# Antibody Fv substitutions against Pseudofrankia acylphosphatase

The target was acylphosphatase from Pseudofrankia.

Target sequence: MTATVFGMVQGVGFRDYVRTKGRRLGLVGSATNRADGGVDVVAEGPADACEALLELLVTGHTPGRTDRVEHTIGDAVGGMTGFVRR

Starting Fv, numbered sequentially along each chain: VH: QVQLVQSGAEVKKPGSSVKVSCKASGGSFQYYWIGWVRQAPGQGLEWVGSVLPALGETNYARKFQGRVTITADKSSNIAYMELTSLRFEDTAVYYCARVKFVHTGPILPYANKVLDVWGQGTTVTVSS VL: QSALTQPPSASGSPGQSVTISCTGTYNDVGYGKFISWYQQHAGKVPKLMIFEVTKRPSGVPDRFSGSKSGNTASLTVSGLQAEDEADYYCSSYLQSESIFVFGGGTKLTVL

The predicted pose of the binder on its target:
Amino acid sequence: MTATVFGMVQGVGFRDYVRTKGRRLGLVGSATNRADGGVDVVAEGPADACEALLELLVTGHTPGRTDRVEHTIGDAVGGMTGFVRR
Amino acid sequence: QVQLVQSGAEVKKPGSSVKVSCKASGGSFQYYWIGWVRQAPGQGLEWVGSVLPALGETNYARKFQGRVTITADKSSNIAYMELTSLRFEDTAVYYCARVKFVHTGPILPYANKVLDVWGQGTTVTVSS
Amino acid sequence: QSALTQPPSASGSPGQSVTISCTGTYNDVGYGKFISWYQQHAGKVPKLMIFEVTKRPSGVPDRFSGSKSGNTASLTVSGLQAEDEADYYCSSYLQSESIFVFGGGTKLTVL
Repeated sequence: MTATVFGMVQGVGFRDYVRTKGRRLGLVGSATNRADGGVDVVAEGPADACEALLELLVTGHTPGRTDRVEHTIGDAVGGMTGFVRR
Repeated sequence: QVQLVQSGAEVKKPGSSVKVSCKASGGSFQYYWIGWVRQAPGQGLEWVGSVLPALGETNYARKFQGRVTITADKSSNIAYMELTSLRFEDTAVYYCARVKFVHTGPILPYANKVLDVWGQGTTVTVSS
Repeated sequence: QSALTQPPSASGSPGQSVTISCTGTYNDVGYGKFISWYQQHAGKVPKLMIFEVTKRPSGVPDRFSGSKSGNTASLTVSGLQAEDEADYYCSSYLQSESIFVFGGGTKLTVL
């Protein structure tokens, strides 16, 4: 799963929220600040766990203000160990 | 093919507590929210709260905050709703339901959630 | 929490169409918000009939349709049948409070 989160999501603890929830859901991946002010989320693991994370991004009490989430679900690429922020 | 099966009817006195169980089969129990809805006799549906079993994360309607505890046991696939300090007006059928997050496109502007699978209900009667 | 307003009852003869309204606010029914409809026969559990304002789950007949205008959603039952006699509830997910809200319900009678 990849997702791009738009809104006031940089500098408000959003990436740490995503990292913490992703790890507790048993996912590997990253949350990366974008130049346009959004955050890129990459998550790999069981399909239902990725779904749960996506649900939290859209409907959870995330830090800051989320205006829109764009997402794509595809096959795992592999090679990641853990969930990091960048 | 998710199915939800609830515990049997309860008769309780005012001031006591009740704990209703909801056993899930099918699907990945730990990754979907389990919600609780009650219906007093002759009345409409009322939201109580929900849990995400994988995280133990909960949301409660304000009316029940401080009196309700919703939990899940991932190993047994059972969610629980406990309501304390029972009153006569807590007499109701209590349903558990799966909260389905609906996303049909790449862009998700607003929450899209429904209750697509329901348990059979548990009648809780509060009488002196 | 917000309440959704439904008429307490509605009726129609077999073969007719009946529309049940669900009126709320900008935060629960307004632009971009999603409404679901649930059917409940007497003594039975609720069943999801409509989601995303207009969509039907698999197995729900296309004589059940949904629409929305402003802060009012509507459920229309066309070709009314005796088995449609039930209570109908509209619902929305109120994201700011992370809760579902329900209408008070409409008892549909088939004459």

All structures and binding outcomes were predictions, drawn from scored models of the interface rather than from measurement.

## CDR-L1 and the CDR-H3 contacts with the target helix

The first candidate, light G32M, was superior to the start by the score and became the working design. Neither glycine nor methionine at this CDR-L1 position held a steady contact with the target, so the contacts did not explain the gain.

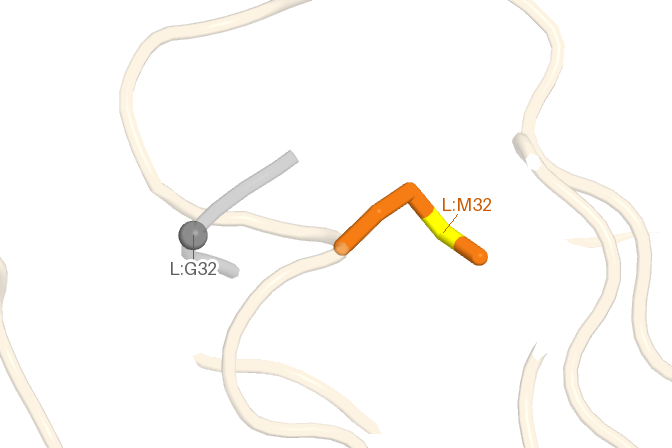
Light G32M, with the old residue in gray and the new in orange; target residues, blue in close-ups, are too distant to appear here. In every panel, a dashed line is a polar contact in that particular model; the discussion ignores those that don't recur across predictions.

Heavy K113Y was inferior by the score and was not kept. In CDR-H3, the lysine had lain against target helix residues E55 and T59, forming a salt bridge to E55 and a hydrogen bond to T59. Tyrosine packed and hydrogen-bonded with both, and heavy W33 added a hydrogen bond to target E55, but heavy H103 lost its packing on target L54. Neutral hydrogen bonds apparently could not replace the charge pair.

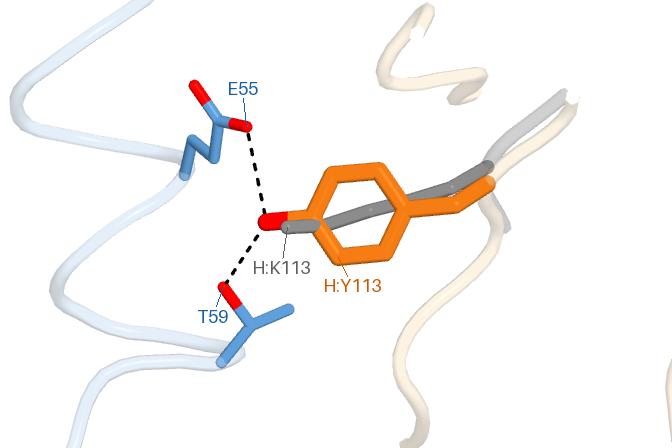
Heavy K113Y beside target E55 and T59.

Heavy L108I scored about level with the working design, and leucine stayed. Both isomers rested against target L54, V58 and H71 and made a backbone-to-backbone hydrogen bond with target V69, consistent with a conservative exchange.

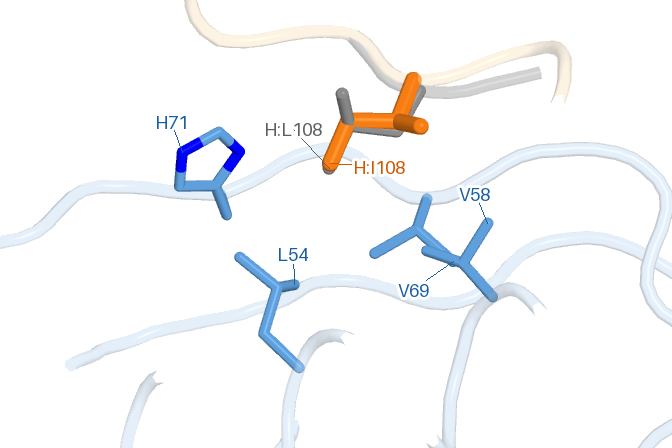
Heavy L108I with target L54, V58, V69 and H71.

The candidate heavy F101L + A111N proved inferior by the score and was dropped. Heavy F101 had spanned target L54, E55, V58 and T59, whereas the smaller leucine packed only against E55. Asparagine gave up the alanine's contact with target T59, and heavy H103 came away from target L54. New contacts from heavy L108 to target V69, and from heavy Y110 to target V58 and T66, did not compensate. Poorer coverage of the helix was a plausible cause, though neither substitution could be blamed alone.

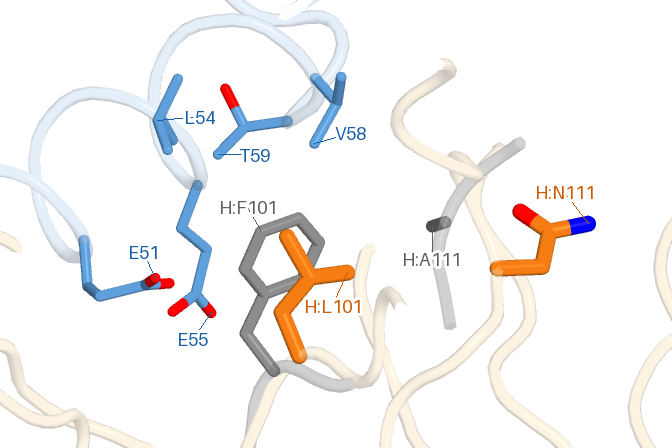
Heavy F101L + A111N with target E51, L54, E55, V58 and T59.

Heavy L108S left the score essentially unchanged and was not adopted. Serine only grazed target V58, losing the leucine's hydrophobic packing and its backbone hydrogen bond to target V69. The contacts did not explain why this loss was tolerated.

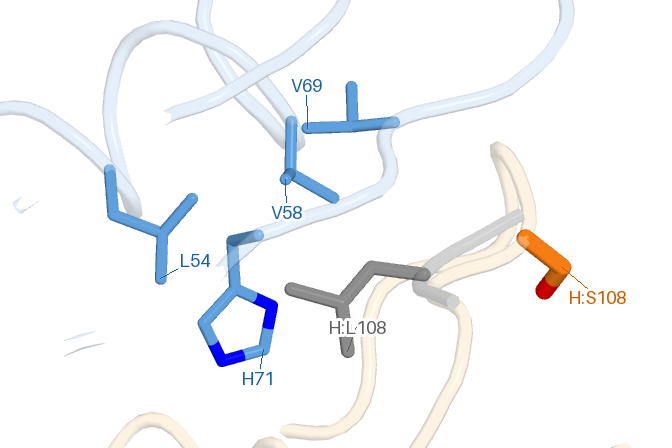
Heavy L108S near target L54, V58, V69 and H71.

By the score, heavy F101K was far inferior, so phenylalanine remained. Where the ring had covered the helix, lysine merely brushed target L54 and E55. Heavy H103 and L108 also lost their packing against target L54, and heavy L108 against V58, although heavy L55 gained contact with target K21. A flexible, charged side chain seemed poorly suited to this nonpolar patch, even with a glutamate nearby.

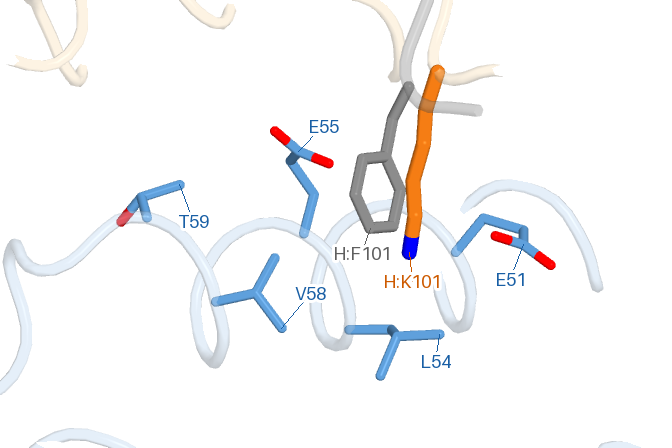
Heavy F101K with target E51, L54, E55, V58 and T59.

## CDR-H2 and the basic patch

Heavy L55N + N59S was far inferior by the score and was discarded. Heavy L55 had packed against target R24 and L25, with a hydrogen bond from its backbone to R24. Asparagine retained only the R24 packing. At heavy position 59, serine lost a faint contact with target H61. The lost leucine contacts looked the likelier cause, but the substitutions were not tested separately.

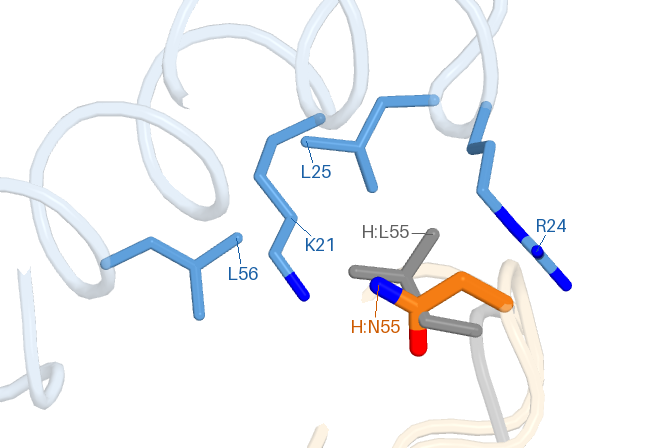
Heavy L55N with target K21, R24, L25 and L56.

## CDR-H3 and CDR-H1 along the target strand and helices

Heavy P109V was superior by the score and joined light G32M in the working design. Proline and valine both only skimmed target strand residues D67 and R68, leaving the gain unexplained by contacts. Removing proline's backbone constraint may have let the loop settle differently.

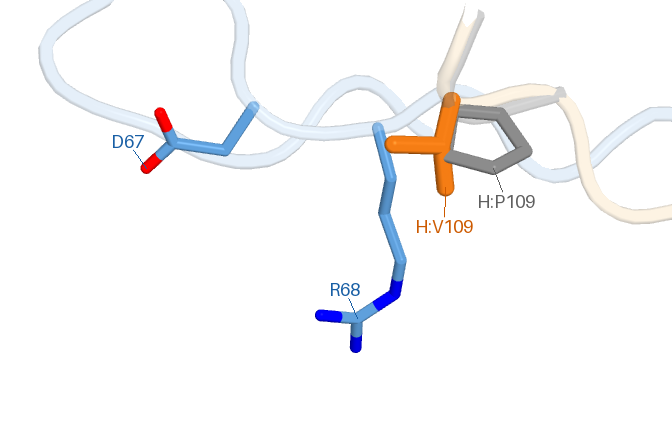
Heavy P109V beside target D67 and R68.

Heavy F101K, tried on this updated design, was again far inferior by the score and was rejected. Lysine packed against target E55 but lost the ring's contacts with L54, V58 and T59, and heavy H103 stopped packing against target E51. Added hydrogen bonds from heavy W33 to target E55 and from heavy N59 to target H61 did not rescue it. The repeat suggested that broad nonpolar coverage mattered more here than extra polar contacts.

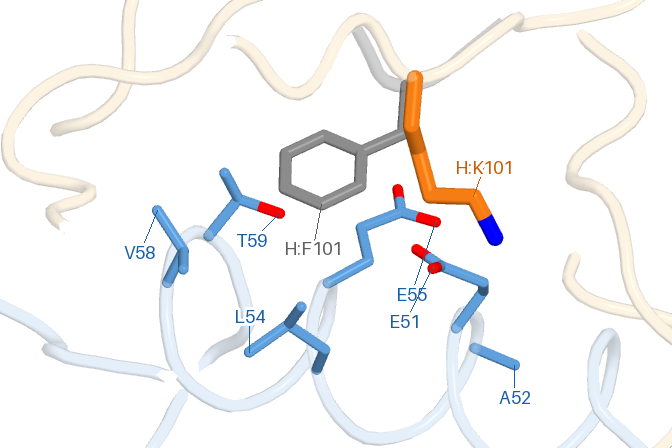
Heavy F101K among target E51, A52, L54, E55, V58 and T59.

Heavy I107N + L108N came out inferior by the score and was set aside. Heavy I107 had leaned on target E70, while heavy L108 had linked helix and strand. The asparagines made only glancing contacts, the backbone hydrogen bond to target V69 disappeared, and heavy H103 lost target L54. Since serine had been tolerated at heavy 108, the cost may have come from position 107 or from making both positions polar.

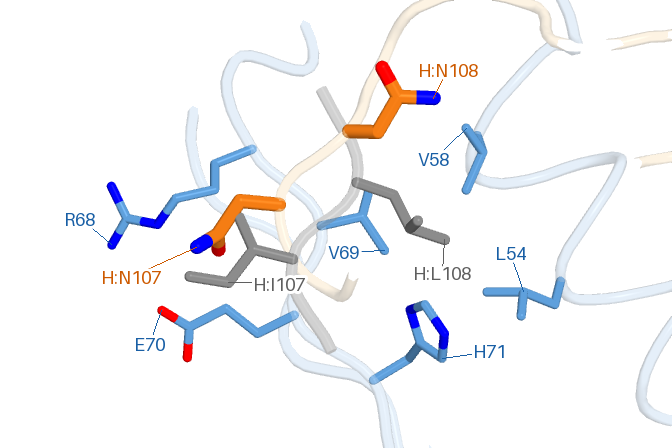
Heavy I107N + L108N with target L54, V58, R68, V69, E70 and H71.

In CDR-H1, heavy Y31L was inferior by the score, and tyrosine was retained. Its ring had reached target L25, D48, A49 and A52, while leucine kept only D48 and A49. The longer aromatic side chain probably spanned these helical segments better.

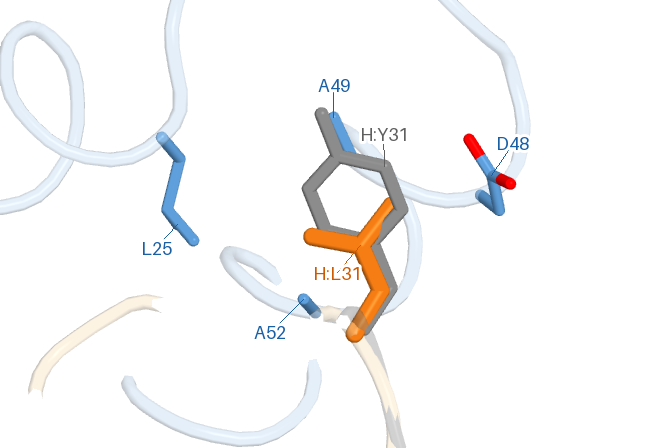
Heavy Y31L with target L25, D48, A49 and A52.

The candidate heavy V102N + A111P was superior by the score, and both substitutions were carried forward. Heavy position 102 had no steady target contact before or after, and proline sat against target T59 as alanine had. Heavy H103 lost its hydrogen bond to target E51 but gained one from its backbone to target H71, and light Q95 gained packing against target T59. Proline may have stiffened the loop in a useful shape, but neither substitution could be credited alone.

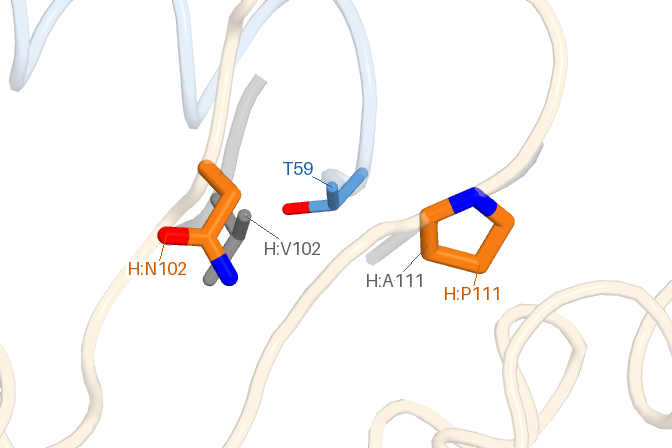
Heavy V102N + A111P with target T59.

Heavy L108F was inferior to the new working design by the score and was not kept. Phenylalanine preserved the leucine's contacts and added packing against target V69. Heavy I107 also gained contact with target R68, and light Q95 a hydrogen bond to the backbone of target T59. These additions did not explain the decline, though the ring's bulk may have strained the fit.

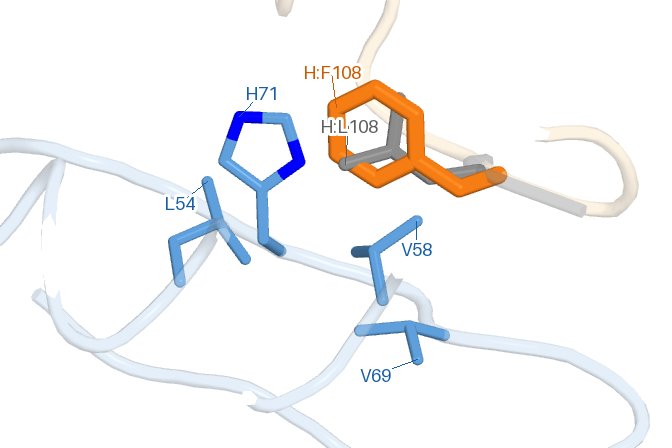
Heavy L108F with target L54, V58, V69 and H71.

With heavy L108W, the design was also inferior by the score, and leucine stayed. Tryptophan only brushed target V58, while heavy I107 took over the packing against target L54 and V58 and the backbone bond to V69. Heavy P106 lost its backbone pairing with target H71, and heavy V109 lost the packing it had by then made against target R68. The loop appeared to have shifted to accommodate an oversized ring.

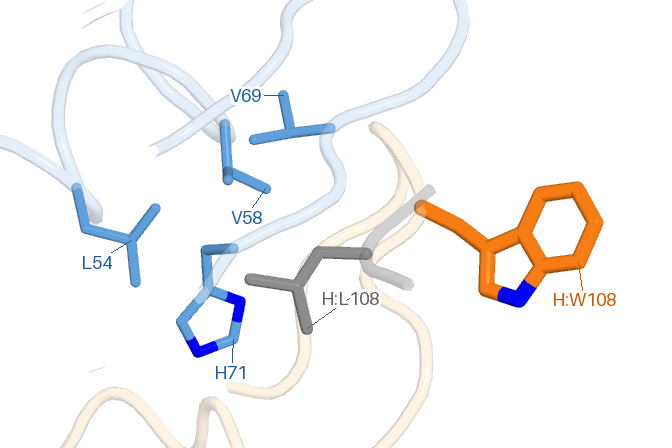
Heavy L108W near target L54, V58, V69 and H71.

Heavy K113Y, repeated in this background, remained inferior by the score and was dropped. Tyrosine again hydrogen-bonded to target E55 and T59 without the salt bridge. Heavy W33 and H103 gained hydrogen bonds to target E55 and E51, respectively, but heavy F101 and light Q95 lost packing against target T59, as did heavy V109 against R68. The missing charge pair was common to both attempts, making it a likely cause.

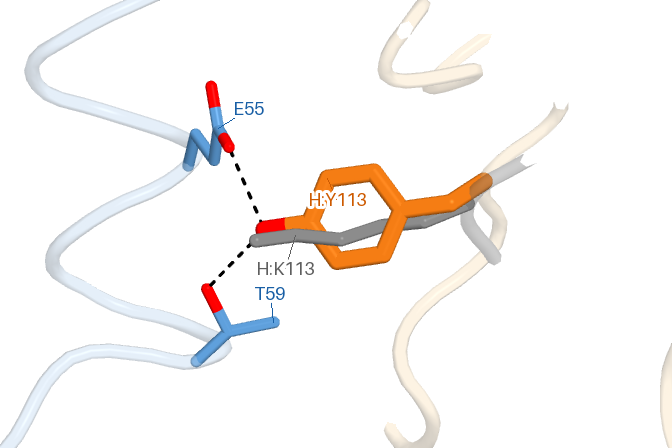
Heavy K113Y with target E55 and T59.

## CDR-H2 and CDR-H1 at the charged edges

Heavy L55E was inferior by the score and was not adopted. The glutamate packed against target K21 and R24 and formed salt bridges with both, and heavy L52 gained contact with target L56. However, the leucine's packing against target L25 and its backbone hydrogen bond to R24 were lost, as they had been with asparagine. Those contacts seemed to be worth more than charge pairing, which must offset the cost of shedding water.

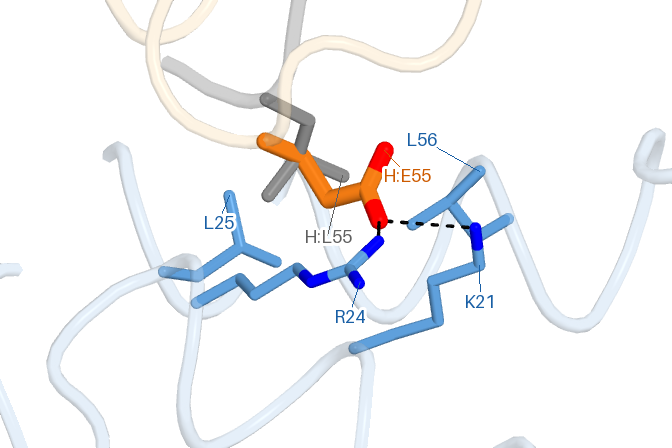
Heavy L55E with target K21, R24, L25 and L56.

Heavy S28N was comparable by the score, and serine was kept. Asparagine still touched target D48 but lacked the serine's hydrogen bond to it, suggesting that this bond contributed little.

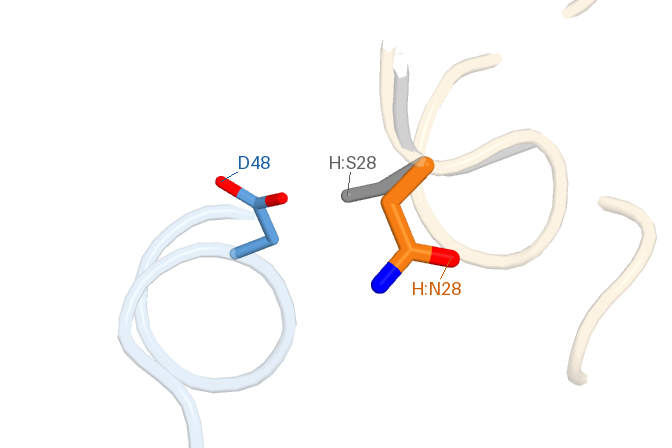
Heavy S28N beside target D48.

## The whole interface

The best design combined light G32M with heavy V102N + P109V + A111P. It was far superior to the start by the score, and its interface was predicted with confidence.

Final sequences: VH: QVQLVQSGAEVKKPGSSVKVSCKASGGSFQYYWIGWVRQAPGQGLEWVGSVLPALGETNYARKFQGRVTITADKSSNIAYMELTSLRFEDTAVYYCARVKFNHTGPILVYPNKVLDVWGQGTTVTVSS VL: QSALTQPPSASGSPGQSVTISCTGTYNDVGYMKFISWYQQHAGKVPKLMIFEVTKRPSGVPDRFSGSKSGNTASLTVSGLQAEDEADYYCSSYLQSESIFVFGGGTKLTVL

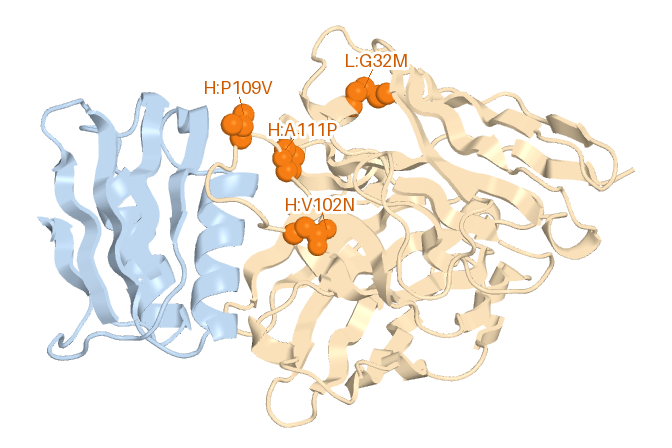
The final complex, with the target in pale blue, the binder in pale orange and side chains that differ from the start as orange spheres.

The predictions favored an interface carried mainly by CDR-H3, with aromatic heavy F101 over the target helix from L54 to T59 and positively charged heavy K113 paired with target E55. Heavy H103, P106 and L108 tied the loop to the target strand at V69 and H71. Outside that loop, the predictions favored the long aromatic heavy Y31 and the hydrophobic heavy L55, both reaching target L25. Heavy 108 tolerated isoleucine or serine, and heavy 28 tolerated asparagine.

The models disfavored lysine at heavy 101, tyrosine at heavy 113, leucine at heavy 31, glutamate at heavy 55, bulky aromatics at heavy 108, and paired asparagines at heavy 107 and 108. Extra contacts alone did not reliably improve predicted binding. The gains came from preserving the main contact side chains while changing loop positions that touched the target little or not at all.